# Side-chain swaps in a minibinder against UPF0234 protein F2738_10550

The target, bacterial UPF0234 protein F2738_10550: MSIVSTMPSFDVISEVDRQELKNAVDQAQRELANRFDFKNTSSTIEQADLVLTLKTSSEDRLRALKTLLEEKLVKRQVSLRGIDWGKIESATGESVRQVVTVKVGINSDKAREINKLIKEKGPKGVSSQTQGEQVRVSSKKRDDLQQVMSILKSADLELPIQFDNFRD

The starting minibinder, 71 residues long: MSEKEELIRENARYFLKFVRLLLEKEPKNFPMKLADRVEQVAKVMSPEEFIEFLEEVIKFAKEVLEEEKKQ

Here is the predicted structure of the unmutated complex.
């Protein structure tokens, strides 16, 4: 007898809308070019996919760059929870730079936190399993899956999460 | 001429947004950060341009107040 192993399931993932990220950065760059308070500060925001590099003349101006970038990210609905603000580094002539990374995927520590939360607060019939940079959640009952999604949405995970790859 | 006037107008809008956000998010820092921002902006303008900038800020602030009353 062959058992088909398709149970109701979904994946917990953490992703970013790359087009909206690009749009937010483009909007920040346009405003930066026109603002009087950045004139003569050699300020730039450079983007290489998920990595943003902020450069300017002082830490004060860097704080202003951070505020500008965050404003545009929020406006384009890019979660600030997914942002890793690197160390502020000094460069030649008192200039400063900061590398900023938009995180994607669920790392092992966060996956453990998610699995623990599901075990402690979720219905008894639910199982969850870390698979690479995501967490697979499965149950015989679709109502269980809805309950897990509600639990995860209300949790303070300090990470933007989405639910994807729904299967029967 | 027209380009300079538009840039002053744009910067008056940036400044008003900054003031509103500062009052909302960091009221304890308002005097210090306002003074710092005013200095940064004033450095790149003549006295006449700075007066024009302030006039535009006041104009936009009045427009915002009128829009909020209509809600």
């Amino acid at each position: 007898m062959s058992i088909v192993s398709t149970m109701p399931s979904f994946d917990v993932i953490s992703e970013v809308d790359r087009q909206e990220l690009k749009n937010a950065v483009d909007q920040a760059q346009r405003e930066l070019a026109n603002r009087f308070d950045f004139k003569n500060t050699s300020s730039t925001i450079e983007q290489a996919d998920l990595v943003l590099t902020l450069k300017t003349s002082s830490e004060d101006r860097l704080r202003a760059l951070k505020t500008l970038l965050e404003e545009k990210l929020v406006k384009r609905q890019v979660s600030l929870r997914g942002i890793d603000w690197g160390k502020i580094e000094s460069a030649t002539g008192e200039s400063v730079r900061q590398v900023v990374t938009v995180k994607v995927g669920i790392n092992s520590d966060k996956a453990r936190e998610i699995n623990k939360l599901i075990k402690e607060k979720g219905p008894k019939g639910v199982s969850s399993q870390t698979q690479g940079e995501q967490v697979r959640v499965s149950s015989k009952k679709r109502d269980d899956l809805q309950q897990v999604m509600s639990i995860l949405k209300s949790a303070d995970l300090e990470l933007p999460i989405q639910f994807d790859n729904f299967r029967d | 001429m027209s380009e300079k006037e538009e840039l002053i107008r744009e910067n008056a809008r940036y400044f008003l947004k900054f003031v509103r956000l500062l009052l909302e998010k960091e009221p304890k820092n308002f005097p210090m950060k306002l003074a710092d921002r005013v200095e940064q902006v004033a450095k790149v303008m003549s006295p006449e341009e700075f007066i024009e900038f302030l006039e535009e800020v006041i104009k936009f602030a009045k427009e915002v107040l009128e829009e909020e009353k209509k809600q």

The starting site centres on the target's Asn34, Arg35, Phe36 and Asp37. Binder residues Leu7, Ile8 and Asn11 in helix 1, Val41 and Val44 in helix 2, and Met45 in a loop gather around target Phe36. Charged target residues, including Glu31, Arg61 and Glu71, flank this patch.

All structures and outcomes here are computed predictions, and none comes from a binding measurement. Each design is built on, and compared with, the best one so far, called the parent.

## N11Q

What happens when the binder's Asn11, in helix 1, becomes glutamine?

Prediction: N11Q is expected to hurt badly. Asn11 hydrogen-bonds to the backbone of target Asn34 and Phe36 and rests against Phe36, whereas the glutamine design has no reliable placement. Glutamine keeps the amide but adds a methylene, which probably puts it out of register with that backbone.

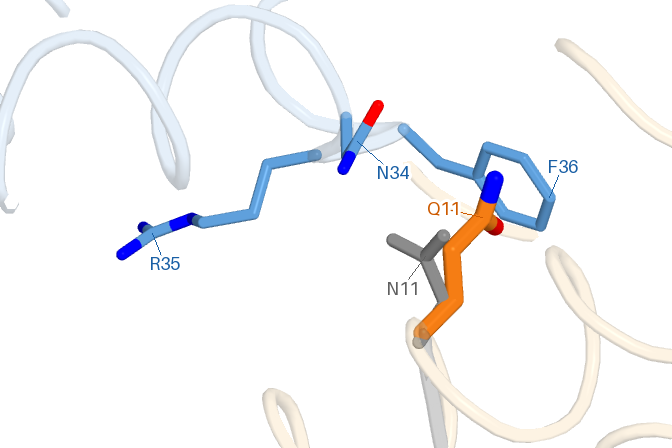
N11Q overlaid on the parent's pose, with the old side chain in gray, the new one in orange, and target Asn34, Arg35 and Phe36 in blue. Throughout, dashed lines are the polar contacts of just the one model drawn; a bond that most other predictions lack is treated as absent in the text.

## Y14R and Q40D

How does the binder fare with arginine for Tyr14 in helix 1 and aspartate for Gln40 in helix 2?

Prediction: The pair is expected to hurt severely, leaving the binder's position uncertain. In the parent, Tyr14 lies against target Glu31, Asn34 and Arg35, and Gln40 against target Asp37 and Arg61. Losing the ring or placing an acid near Asp37 could each be responsible.

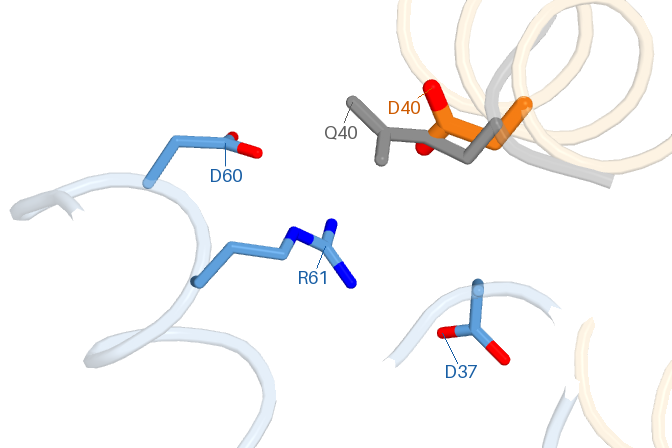
Q40D superimposed on the parent's pose, beside target Asp37, Asp60 and Arg61.

## E10D and Y14Q

What if helix 1 takes aspartate at Glu10 and glutamine at Tyr14?

Prediction: These swaps are expected to hurt greatly, and no dependable complex emerges. Binder Glu10 only grazes target Asn34, so the loss of Tyr14's broad packing surface is the likelier cause, though neither swap is tested alone.

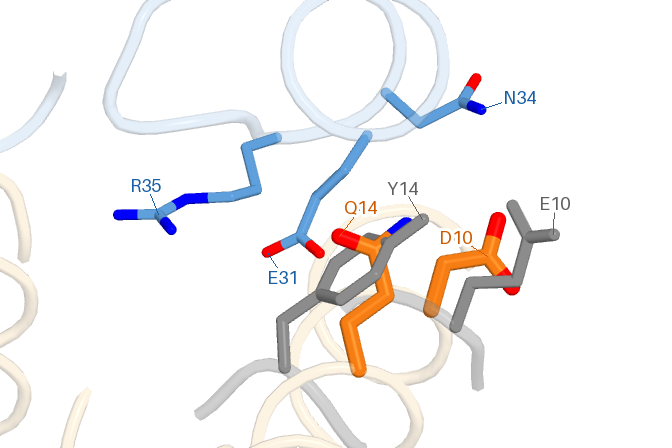
Y14Q and E10D with target Glu31, Asn34 and Arg35.

## K17E

What follows from reversing the charge of binder Lys17 in helix 1?

Prediction: K17E is expected to help, and this design becomes the parent. Lys17 forms a salt bridge with target Glu71 but sits near the positive Lys72. Glu17 only brushes target Glu71, Lys72 and Lys75, and may suit those lysines better.

Other contacts move too. Binder Leu21 gains target Glu71 and binder Val44 gains target Asp37, while binder Leu7 leaves target Asn34 and binder Arg37 loses its packing and salt bridge with target Asp37. The benefit may partly reflect this resettling.

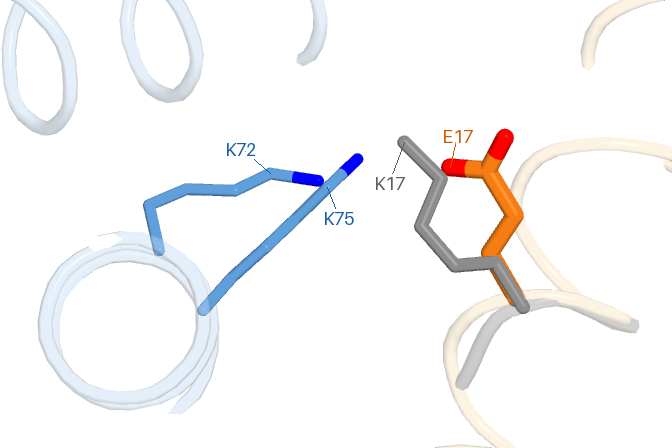
K17E near target Lys72 and Lys75, with the old binder laid onto the new pose.

## R37Y

What does tyrosine do in place of the binder's Arg37 in helix 2?

Prediction: R37Y is expected to make little difference, so the parent stays. Arg37 pairs with target Glu31 but lies near the like-charged Arg35. Tyr37 hydrogen-bonds to target Arg35 and packs against it and Asp37. Target Arg61 gains a salt bridge with binder Asp36 but loses a hydrogen bond with binder Gln40, and binder Val44 leaves target Asp37. The gains and losses plausibly cancel.

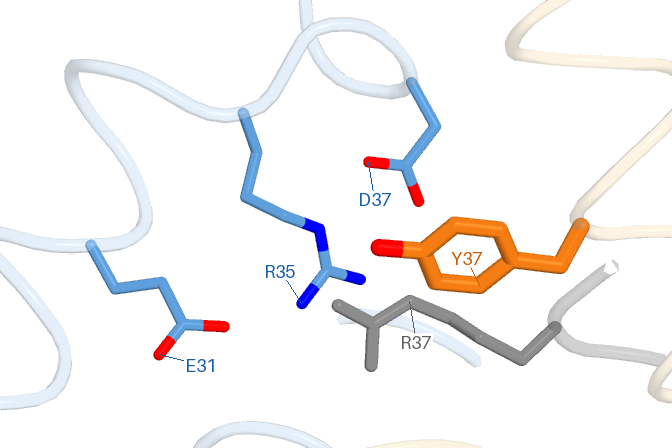
R37Y among target Glu31, Arg35 and Asp37.

## R37Y and Q40G

And if that tyrosine comes with glycine at Gln40, a turn along the same helix?

Prediction: Together they are expected to help, and both are carried forward. Tyr37 again trades the salt bridge with target Glu31 for hydrogen bonding and packing with target Arg35. Gly40 gives up glutamine's hydrogen bond and packing with target Arg61, while binder Lys33 and Asp36 gain salt bridges to target Glu70 and Arg63, respectively.

Since R37Y alone is neutral, Q40G makes the difference when tyrosine is present, perhaps by giving helix 2 room to settle.

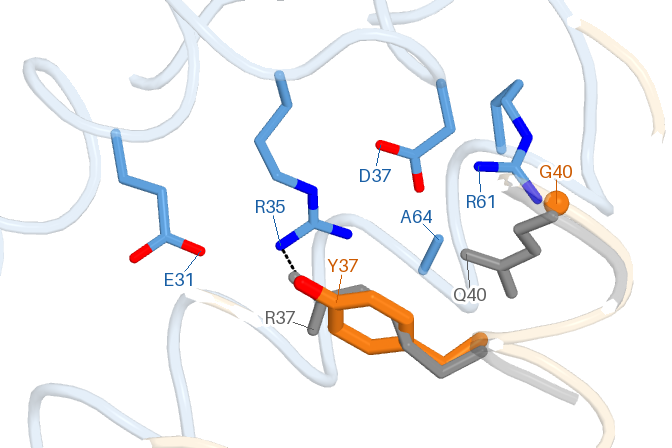
R37Y and Q40G with target Glu31, Arg35, Asp37, Arg61 and Ala64.

## E26M

How does methionine compare with Glu26, in a binder loop?

Prediction: E26M is expected to help and joins the parent. Glu26 has no lasting contact with the target, whereas Met26 reaches target Leu80, a natural partner for a flexible nonpolar chain. Binder Leu22 also meets target Glu71, and binder Lys33 adds packing and a hydrogen bond with target Thr67. The new hydrophobic contact may steady this end of the interface.

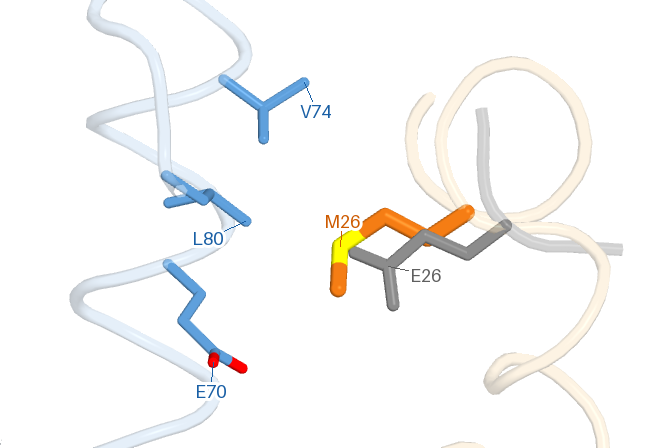
E26M alongside target Glu70, Val74 and Leu80.

## N11W

What is the effect of tryptophan at the binder's Asn11?

Prediction: This swap is expected to hurt sharply, with no convincing docked arrangement. The bulky indole probably cannot fit where the small amide bonds to the backbone of target Asn34 and Phe36.

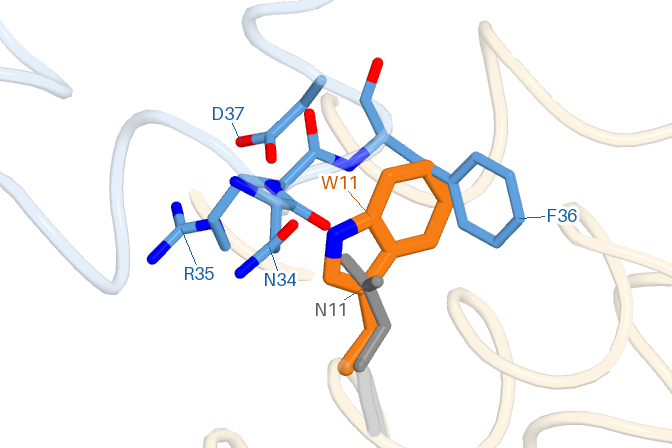
N11W on the parent's pose, with target Asn34, Arg35, Phe36 and Asp37.

## E17I and F18W

Suppose neighbouring Glu17 and Phe18 in helix 1 become isoleucine and tryptophan. What results?

Prediction: The combination is expected to hurt heavily, and the binder cannot be placed with confidence. In the parent, Glu17 scarcely meets target Glu71, while Phe18 sits against target Thr67 and Glu71. A larger ring may crowd that helix, but removing the binder's negative charge could also matter.

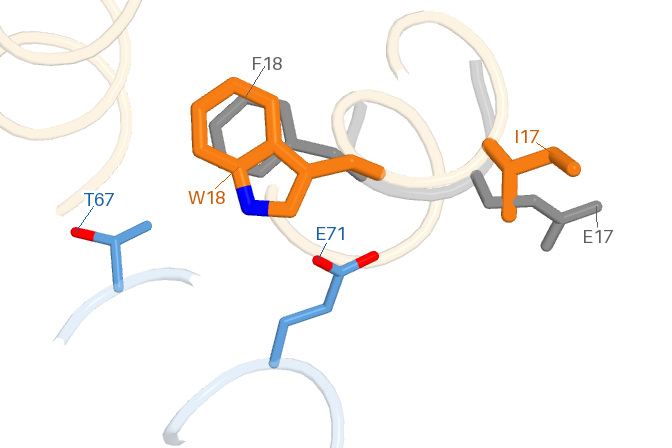
F18W and E17I facing target Thr67 and Glu71.

## N11M

How does the binder respond to methionine at Asn11?

Prediction: N11M is expected to hurt a great deal, yielding no trustworthy pose. Methionine could in principle pack against target Phe36, but it lacks the amide that bonds to the target backbone. Nonpolar contact alone appears insufficient here.

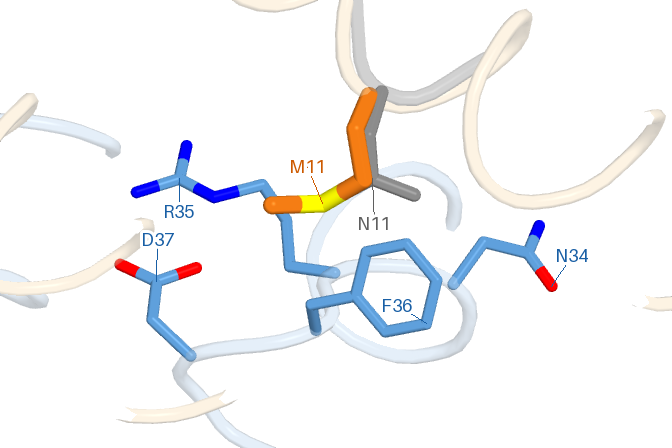
N11M overlaid on the parent's pose, near target Asn34, Arg35, Phe36 and Asp37.

## I8R

What changes when Ile8 in helix 1 becomes arginine?

Prediction: I8R is expected neither to help nor to hurt, and it is not kept. Both side chains touch target Phe36, arginine perhaps using its methylenes or flat guanidinium group to cover the ring. Binder Glu10 loses its hydrogen bond and packing with target Asn34, at no evident net cost.

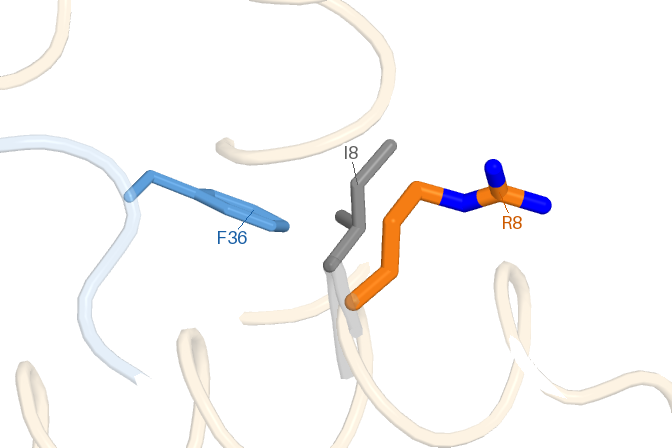
I8R next to target Phe36.

## L21Q and L22Y

What comes of replacing Leu21 and Leu22 in helix 1 with glutamine and tyrosine?

Prediction: These swaps are expected to hurt. Gln21 retains leucine's contacts with target Glu71 and Lys75 but loses Val74. Tyr22 still meets target Glu71 and adds packing against Thr67 and a hydrogen bond to its backbone. Meanwhile, binder Met26 parts from target Leu80. The lost hydrophobic contacts seem to outweigh the additions, though the swaps cannot be judged separately.

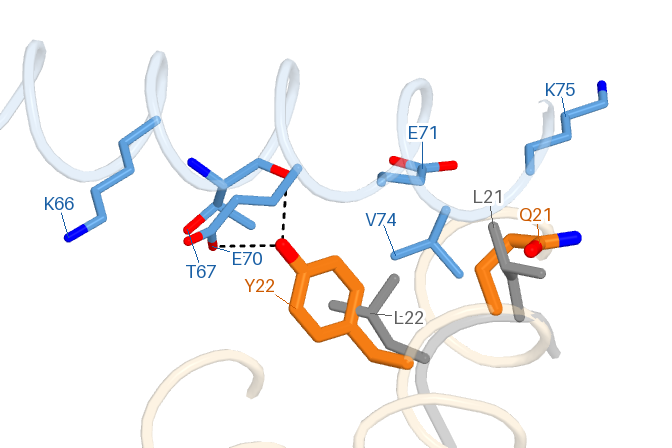
L21Q and L22Y with target Lys66, Thr67, Glu70, Glu71, Val74 and Lys75.

## N11E and K33R

Where do glutamate at Asn11 and arginine at Lys33, in helix 2, leave the binder?

Prediction: They are expected to hurt severely, with the binding mode unresolved. Glutamate's carboxylate cannot donate a hydrogen bond to the target backbone as asparagine can, which may be explanation enough. Arginine keeps Lys33's charge, but could still disturb its hydrogen bond to target Thr67 and salt bridge to Glu70.

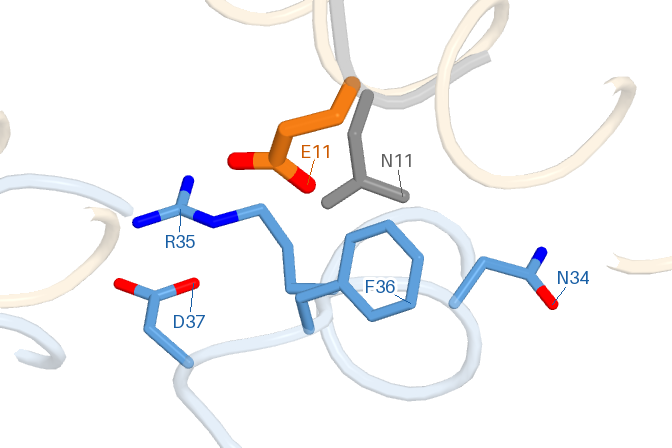
N11E set on the parent's pose, with target Asn34, Arg35, Phe36 and Asp37.

## Y37E

What if the binder's Tyr37 becomes glutamate?

Prediction: Y37E is expected to hurt badly, and the complex loses any well-defined arrangement. Tyr37 hydrogen-bonds to and lies against target Arg35. An acid might seem a good partner for arginine, but the target's Glu31 and Asp37 are nearby and may repel it. Glutamate also lacks the reach of tyrosine or the original arginine.

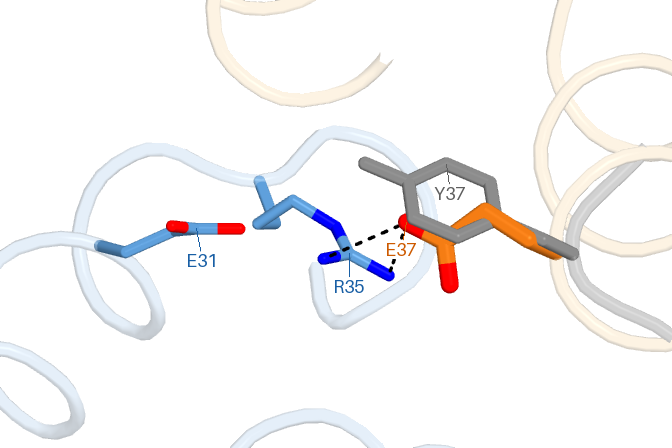
Y37E beside target Glu31 and Arg35.

## N11Y and D36E

How do tyrosine at Asn11 and glutamate at Asp36, in helix 2, affect the binder?

Prediction: This pairing is expected to hurt greatly, giving no reliable fit. Tyrosine is probably too large to reproduce Asn11's bonds to the target backbone. Lengthening Asp36 might also upset its salt bridge with target Arg63, but its share of the loss is unknown.

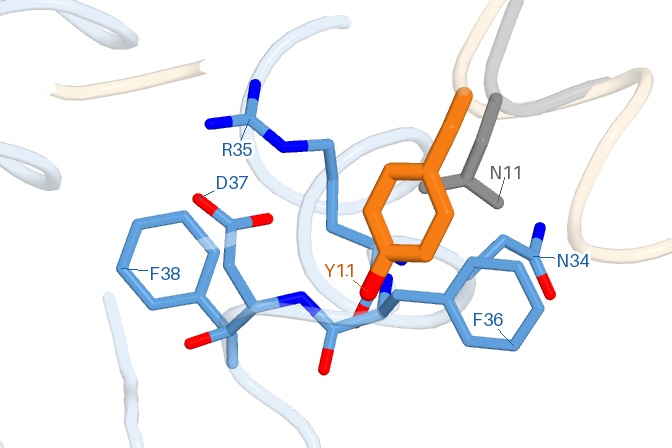
N11Y superimposed on the parent's pose, with target Asn34 through Phe38.

## N11A

What happens with alanine at the binder's Asn11?

Prediction: Alanine, too, is expected to hurt sharply, leaving the pose in doubt. So small a residue is unlikely to clash, and it favors helices. That points to the missing hydrogen bonds with target Asn34 and Phe36 as the cause.

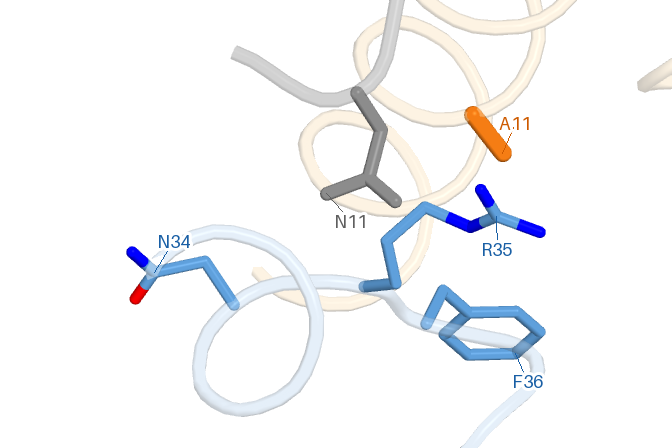
N11A with target Asn34, Arg35 and Phe36.

## E10H and F18R

What do histidine at Glu10 and arginine at Phe18 do together in helix 1?

Prediction: They are expected to hurt heavily, and the binder shifts on the target. Position 10 moves its hydrogen bond and packing from target Asn34 to Glu31. Position 18 leaves target Thr67 and Glu71 for Phe36 and a salt bridge with Asp60, close to the positive Arg61. Binder Ile8 and Asn11 lose their packing with target Phe36, as does binder Tyr14 with target Asn34. The new polar contacts apparently fail to compensate.

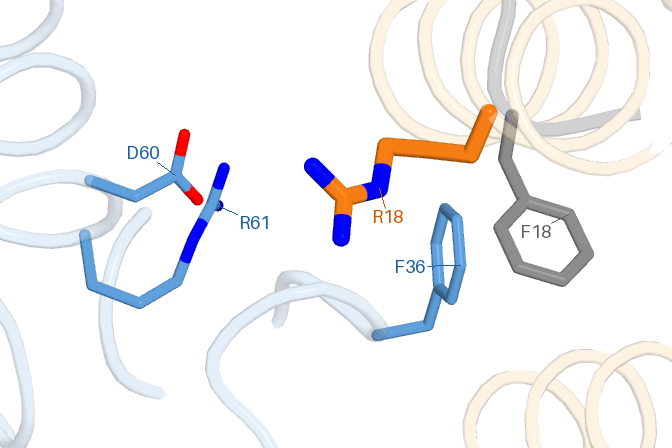
F18R near target Phe36, Asp60 and Arg61, with the old binder laid onto the new pose.

## E10Q

How does glutamine compare with the binder's Glu10?

Prediction: E10Q is expected to leave things much as they are, and the parent is retained. Glu10 touches and hydrogen-bonds to target Asn34, while Gln10 makes no persistent contact. That bond therefore seems dispensable, as I8R also suggests.

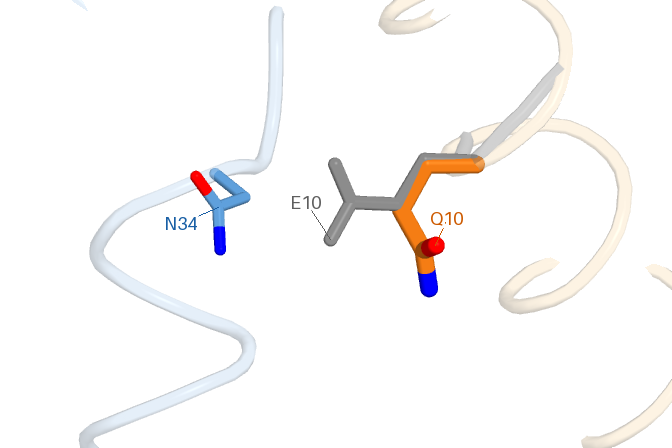
E10Q and target Asn34.

## What this target wants from a binder

The best design carries K17E, E26M, R37Y and Q40G. Together they are expected to help greatly relative to the start, and the interface is predicted with confidence.

Its sequence: MSEKEELIRENARYFLEFVRLLLEKMPKNFPMKLADYVEGVAKVMSPEEFIEFLEEVIKFAKEVLEEEKKQ

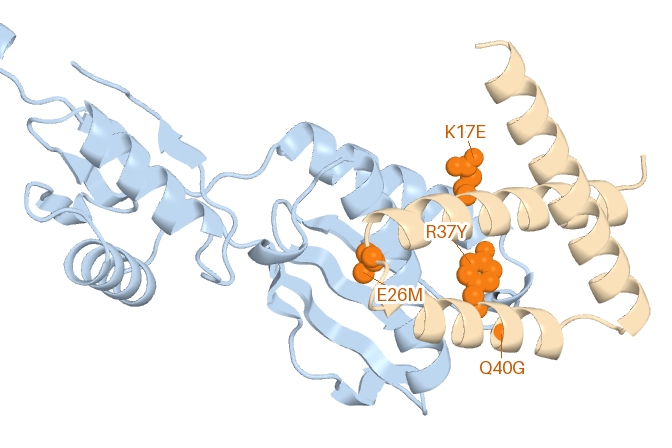
The whole final complex, with the target pale blue, the binder pale orange, and the side chains changed by K17E, E26M, R37Y and Q40G as orange spheres.

Above all, the predictions favor asparagine at binder position 11, bonded to the backbone of target Asn34 and Phe36. Longer, bulkier and smaller replacements are all expected to hurt badly. Around it, binder Leu7, Ile8, Val44 and Met45 cover target Phe36, with arginine tolerated at position 8. Binder Tyr14 and Phe18 look worth keeping, as do Leu21 and Leu22, although the evidence for these comes only from paired swaps.

Elsewhere on the binder, the predictions favor glutamate over lysine at 17, near the target's lysines, and methionine at 26 to reach target Leu80. Tyrosine at 37 is favored together with glycine at 40, a combination that brings salt bridges to target Glu70 and Arg63. They argue against an acid at binder position 37, and against giving up packing on target Phe36, Val74 or Leu80 for a new hydrogen bond or salt bridge.